A methionine set in a helix, between two glutamates and a run of nonpolar side chains, marked the binding site on an HTH LysR-type domain-containing protein from Enterobacteriaceae.

Target sequence: MTTSRLHSLDIRLLRAFAVVAEENNISRAAQRLFISQPPLTRHIRHLEAQLGVTLFQRHSKGLILTDAGREVLEMIQPLLVLQNARWRH

Starting binder, a helical protein of 90 residues: SEDLFERLIALLSENPALFDLVIKLMLDLAIEFVLGGKKDEEEMIEEIYEEVEEIAEEEGADEEEEEIIEEVIEEFVDYMRRRKRRRRRR

Structure prediction before any mutation:
């Protein structure tokens, strides 16, 4: 029996998503993540495709979260904290 | 909730494969909770507990580790329910 866990999400894509959300800017987020902008853009698009929703929208002040993006970010915050704590050890 | 997550990190620090699988299960649960459709929450939670048992057996987690993982998942579900209720306040 197939479960929804087969919609496997890579936690690394979520970290990239969170950094973009904090920066509101792909270029600055890419700098923070130590990658170039094209792969970061692909990571975000892959995450959006896997979730079936748009997480960011263009706005006069740059890139901002959609309502769905905000909900996802809020729900995954404990996971991001856990992953960050694990890397510190 | 931070205390609960610190307990998970402490308990699973010597079994990183199990830790990563638990995080993946929690992520799948969160996505289902936010974006999922018609699956009953109770049924979804039962399926996750079954998956925890299966993973614990495969990765060699003892009963104490399995129980703590289940408790962490239950607290995470409570977290998600509280966040959703706050956004829907009357």

Every structure and binding effect described here was predicted by computation, and none was measured. All changes were made in the binder, each time to the best design so far, called the parent sequence.

## Design 1: positions 32 and 84

With aspartate in place of Glu32 and arginine in place of Lys84, predicted affinity rose. Neither position made firm contact, so the benefit may have been indirect: binder Ile31 gained target Val72 and binder Phe76 gained target Met75, although other contacts lapsed. Both changes were kept.

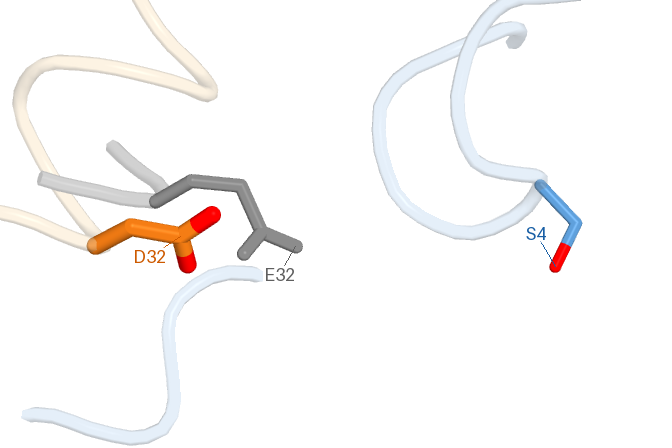
Aspartate (orange) in place of Glu32 (gray), with target Ser4 (blue). Here and below, any dashes link polar atoms that lie close in one sampled model; only those that persist from model to model count as bonds in the text.

## Design 2: positions 28 and 76

Tryptophan in place of Asp28 and leucine in place of Phe76 were expected to hurt badly. No reliable binding arrangement emerged. Asp28 had touched target Leu6, while Phe76 had covered target Met75, Pro78 and Leu79. Added bulk at one site or a lost ring at the other could have been responsible.

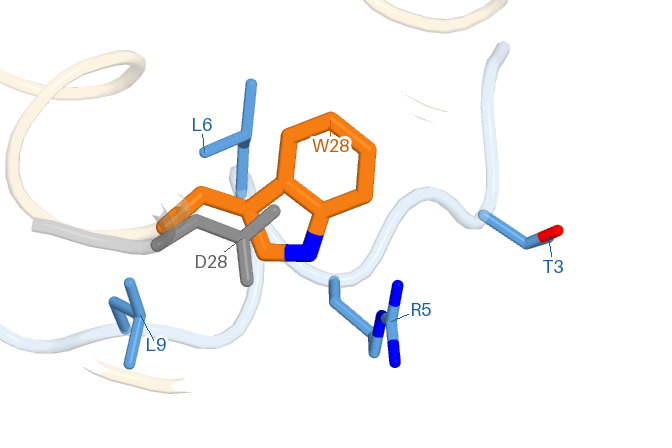
Tryptophan in place of Asp28, with target Arg5, Leu6 and Leu9.

## Design 3: positions 35 and 55

Phenylalanine in place of Leu35 and valine in place of Ile55 left predicted affinity about level. The ring kept target Val53 and added Ala68 and Val72, without evident benefit. Position 55 made no lasting contact, and the parent sequence stood.

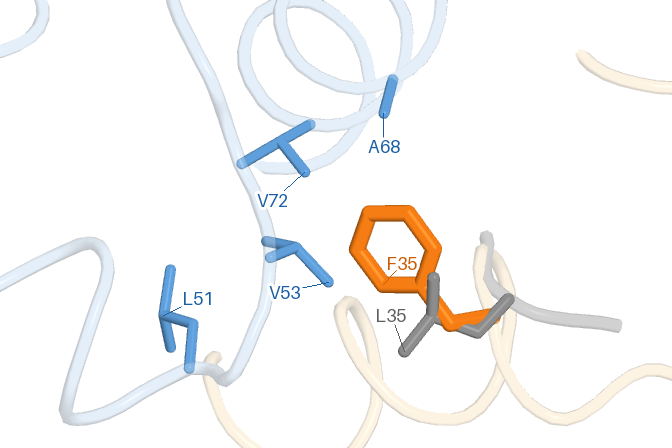
Phenylalanine in place of Leu35, with target Val53, Ala68 and Val72.

## Design 4: positions 12 and 33

With serine in place of Leu12 and leucine in place of Phe33, predicted affinity fell sharply. The binder could no longer be placed with confidence. Phe33 had rested on target Met75, whereas Leu12 lacked a steady partner; either change might have disturbed the binder's own packing.

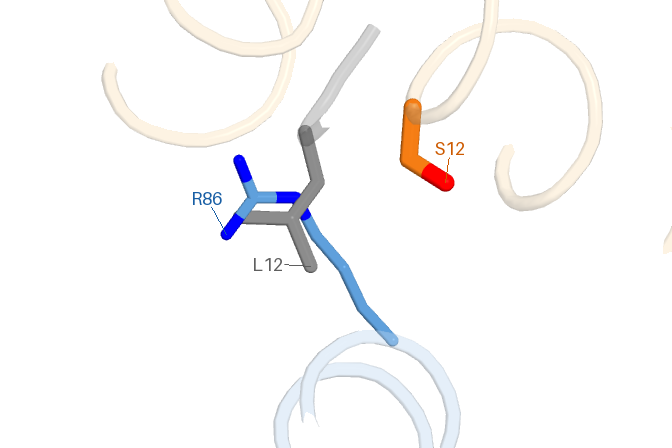
Serine in place of Leu12, with target Arg86.

## Design 5: positions 21 and 31

Methionine in place of Leu21 and lysine in place of Ile31 made the modelled interaction much weaker. Position 21 lost a glancing contact with target His7, and position 31 kept target Leu51 but lost Val72. Bringing a charge into this nonpolar patch was plausibly the greater cost.

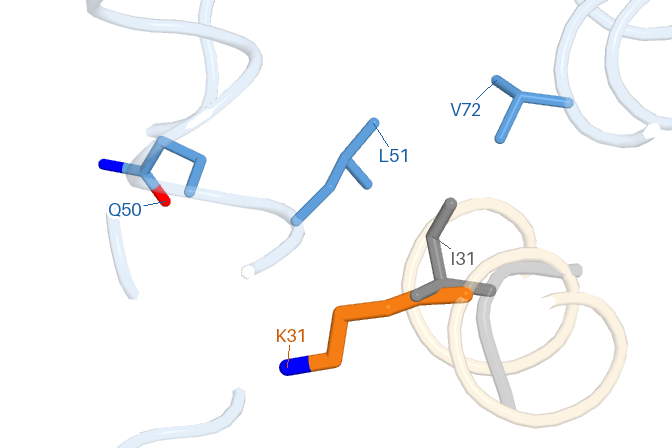
Lysine in place of Ile31, with target Gln50, Leu51 and Val72.

## Design 6: positions 55 and 83

With lysine in place of Ile55 and leucine in place of Arg83, predicted affinity was lower. The leucine retained target Met75 and added Glu74, while position 55 still had no stable partner. These contacts did not explain the decline.

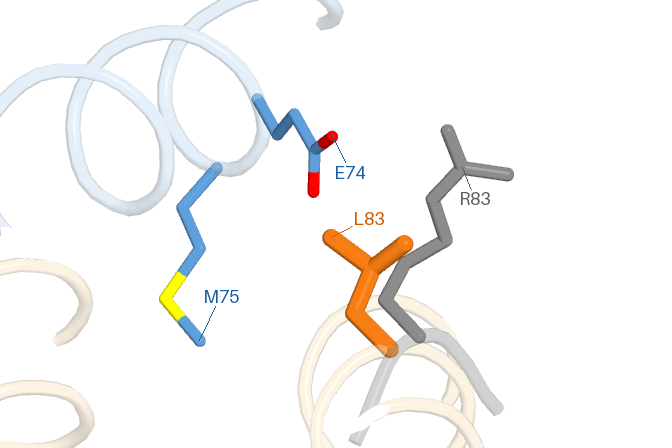
Leucine in place of Arg83, with target Glu74 and Met75.

## Design 7: position 30

Leucine in place of Ala30 made the modelled interaction stronger. Alanine, in the second helix, had only grazed target Met75 and Ile76; leucine settled against Met75, probably filling spare nonpolar space. Nearby, binder Leu27 gained target Ile11, and binder Ile31 shifted from target Leu51 and Val72 to Leu9. The change was carried forward.

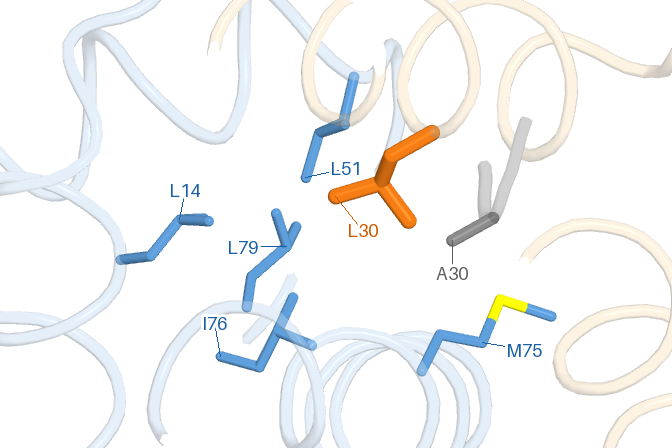
Leucine in place of Ala30, with target Met75, Ile76 and Leu79.

## Design 8: position 26

With leucine in place of Met26, predicted affinity fell steeply. Methionine had spanned target Leu79 and Leu82, but leucine reached only Leu79. A new salt bridge from binder Arg87 to target Glu71 did not compensate. The site apparently suited a long, flexible chain better than a branched one.

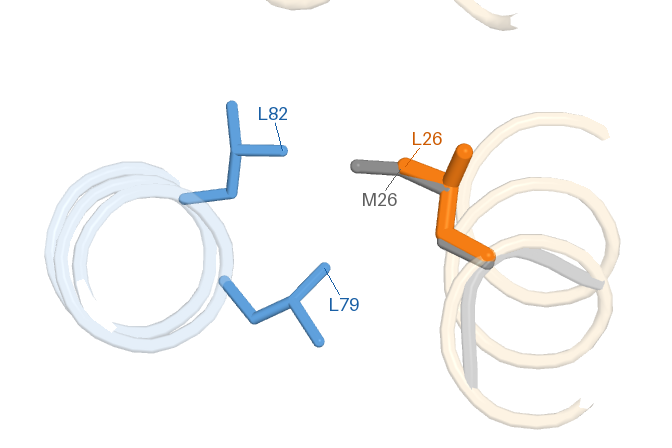
Leucine in place of Met26, with target Leu79 and Leu82.

## Design 9: positions 3 and 35

Methionine in place of both Asp3 and Leu35 was expected neither to help nor to hurt. Position 3 stayed out of the interface, and position 35 still met target Leu51. Neither change was retained.

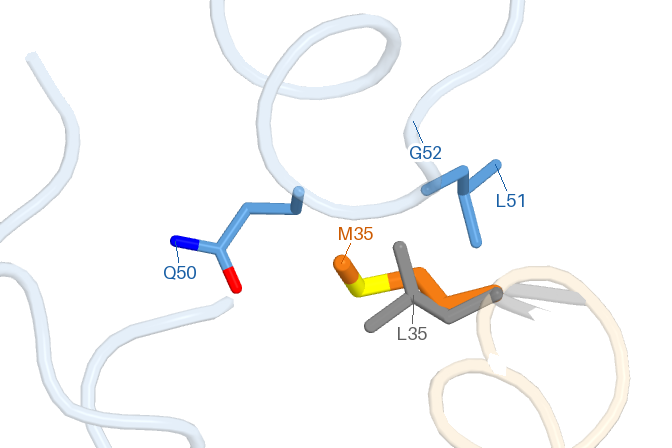
Methionine in place of Leu35, with target Gln50, Leu51 and Gly52.

## Design 10: positions 12 and 19

Valine in place of Leu12 and tyrosine in place of Phe19 lowered predicted affinity. Leu12 by then lay against target Arg86 and His89, and the shorter valine lost both. Tyrosine preserved the ring's contacts with target Leu82 and Arg86, leaving position 12 the likelier cause.

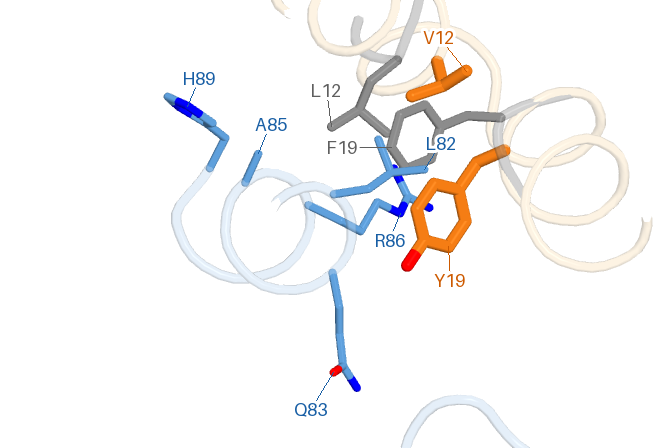
Tyrosine in place of Phe19 and valine in place of Leu12, with target Leu82, Arg86 and His89.

## Design 11: positions 13 and 24

With alanine in place of Ser13 and aspartate in place of Lys24, the modelled interaction was essentially unchanged. Only marginal contacts disappeared, with target His89 and His7 respectively. The parent sequence remained.

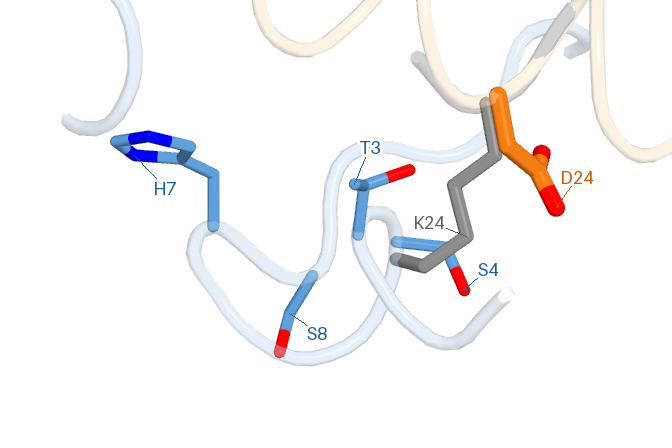
Aspartate in place of Lys24, with target Ser4, His7 and Ser8.

## Design 12: positions 12 and 51

Tyrosine in place of Leu12 and aspartate in place of Glu51 gave much lower predicted affinity. Aspartate touched target Thr2, but tyrosine lost target His89 while keeping Arg86. Binder Phe19 also left target Leu82, suggesting that the new ring displaced its neighbours.

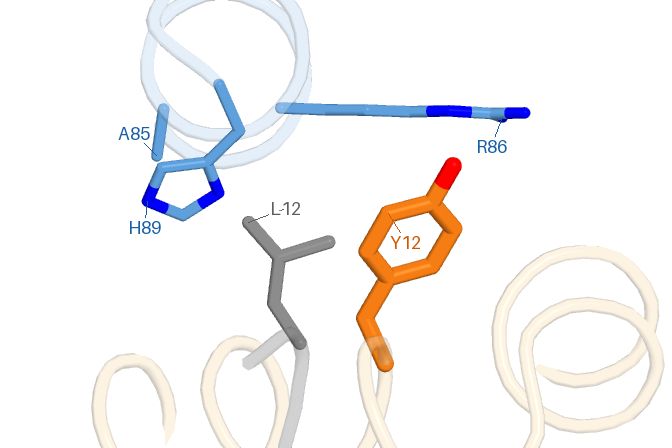
Tyrosine in place of Leu12, with target Ala85, Arg86 and His89.

## Design 13: positions 19 and 83

Tyrosine in place of Phe19 and valine in place of Arg83 were expected to help. Tyrosine, with its extra hydroxyl, added a hydrogen bond to the backbone of target Leu82. Valine touched target Glu74 and Met75, where the parent's arginine had met only Glu74, and binder Arg86 formed a salt bridge with that glutamate. Either change could have contributed; both were kept.

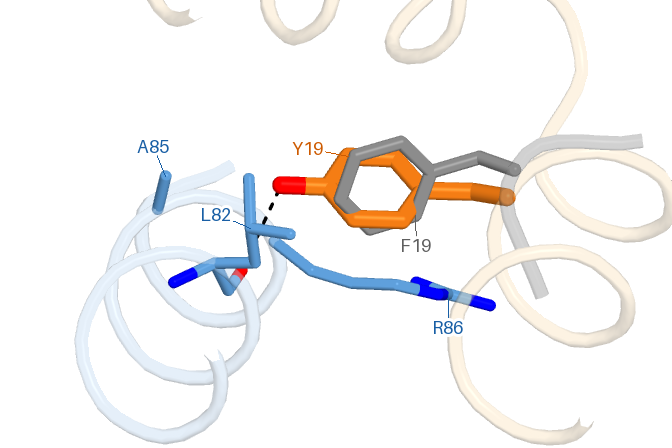
Tyrosine in place of Phe19, with target Leu82, Ala85 and Arg86.

## Design 14: position 27

With methionine in place of Leu27, predicted affinity held steady. Methionine kept target Leu9, Ile11 and Leu14 and added Asp10 and Leu79, but binder Tyr19 lost its packing against target Leu82. Gains and losses may have cancelled, and leucine stayed.

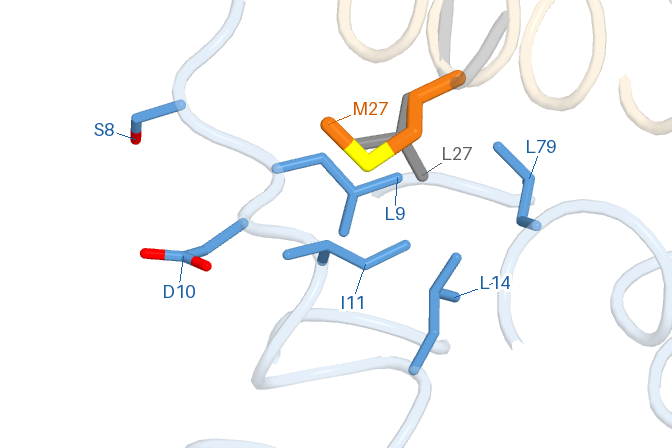
Methionine in place of Leu27, with target Leu9, Ile11, Leu14 and Leu79.

## Design 15: positions 83 and 84

Arginine in place of Val83 and asparagine in place of Arg84 left the modelled interaction far weaker. The restored arginine paired with target Glu74 but lost Met75. Salt bridges from binder Arg84 to target Glu71 and from binder Arg86 to target Glu74 vanished, and these losses together probably outweighed the new pair.

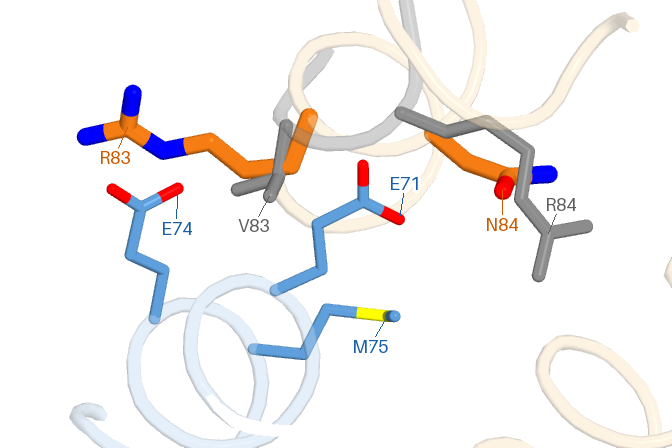
Arginine in place of Val83 and asparagine in place of Arg84, with target Glu71, Glu74 and Met75.

## Design 16: positions 9 and 86

Valine in place of Ile9 and alanine in place of binder Arg86 scarcely moved predicted affinity. Valine kept target Ala85 but lost Leu82, and alanine gave up the salt bridge to target Glu74. Those contacts seemed dispensable, though neither change was adopted.

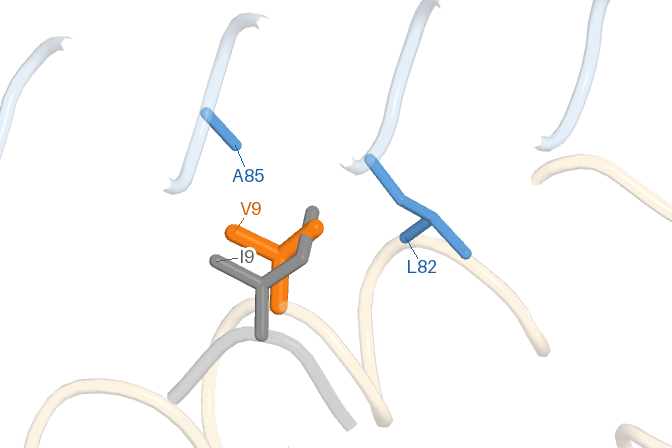
Valine in place of Ile9, with target Leu82 and Ala85.

## Design 17: positions 28 and 35

With glutamate in place of Asp28 and phenylalanine in place of Leu35, predicted affinity was much the same. The acid moved from target Arg5 to Leu6, and the ring touched target Gly52 as well as Leu51. Each position kept its chemical character, and the parent sequence stood.

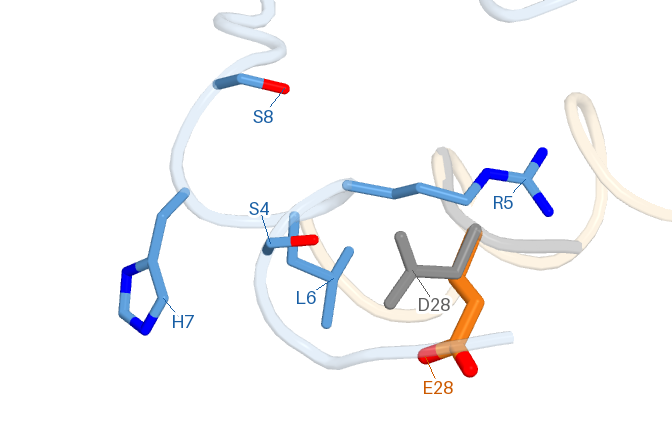
Glutamate in place of Asp28, with target Arg5 and Leu6.

## Design 18: positions 5 and 28

Tyrosine in place of Phe5 and alanine in place of Asp28 raised predicted affinity. Tyrosine kept the ring's contacts with target Pro78 and Leu82. Aspartate had leaned on target Arg5, whereas alanine merely brushed Arg5, Leu6 and Leu9. Meanwhile binder Leu21 gained target His7, and binder Lys24 met target Leu6 and hydrogen-bonded to the backbone of Leu9. The smaller residue may have let the target's amino-terminal segment settle closer, though its effect was not isolated. Both changes were kept.

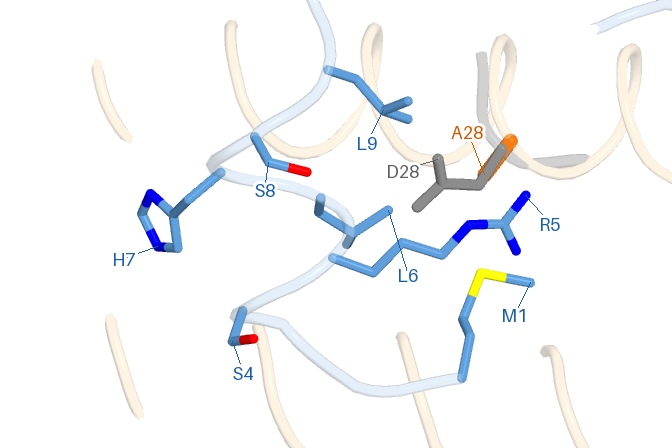
Alanine in place of Asp28, with target Arg5, Leu6, His7 and Leu9.

## What the predictions favored

Design 18 was the best overall, with predicted affinity far higher than at the start. It carried Tyr5, Tyr19, Ala28, Leu30, Asp32, Val83 and Arg84.

Final sequence: SEDLYERLIALLSENPALYDLVIKLMLALLIDFVLGGKKDEEEMIEEIYEEVEEIAEEEGADEEEEEIIEEVIEEFVDYMRRVRRRRRRR

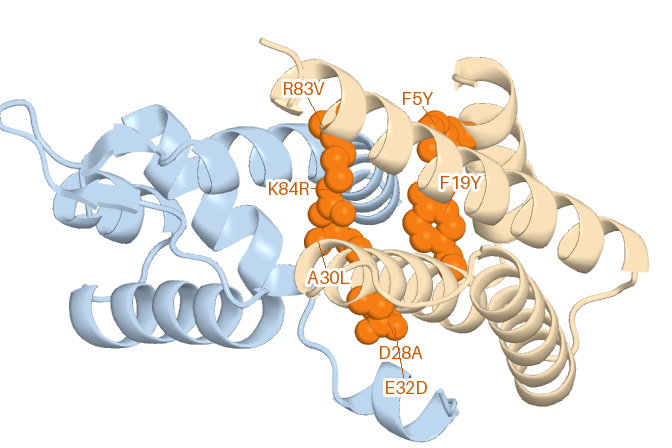
The final complex, with the target pale blue, the binder pale orange and the changed side chains as orange spheres.

The predictions favored a nonpolar face on the binder's second helix. The clearest evidence, from single changes, supported leucine at 30 against target Met75 and methionine at 26 across target Leu79 and Leu82. Position 27 accepted leucine or methionine, and position 35 tolerated several large nonpolar residues.

Around this core, the best design placed aromatic rings at 5, 19, 33, 76 and 79 along the target helix running through Met75 and Leu82, with binder Tyr19 and Tyr79 hydrogen-bonded to its backbone. Paired changes suggested a small residue at 28, leucine at 12, valine at 83, and arginine at 84 facing target Glu71.

The predictions argued against leucine at 26 and, less certainly, against a large ring at 28, a charge at 31, or removing the rings at 33 and 76. Extra contacts alone often left predicted affinity unchanged.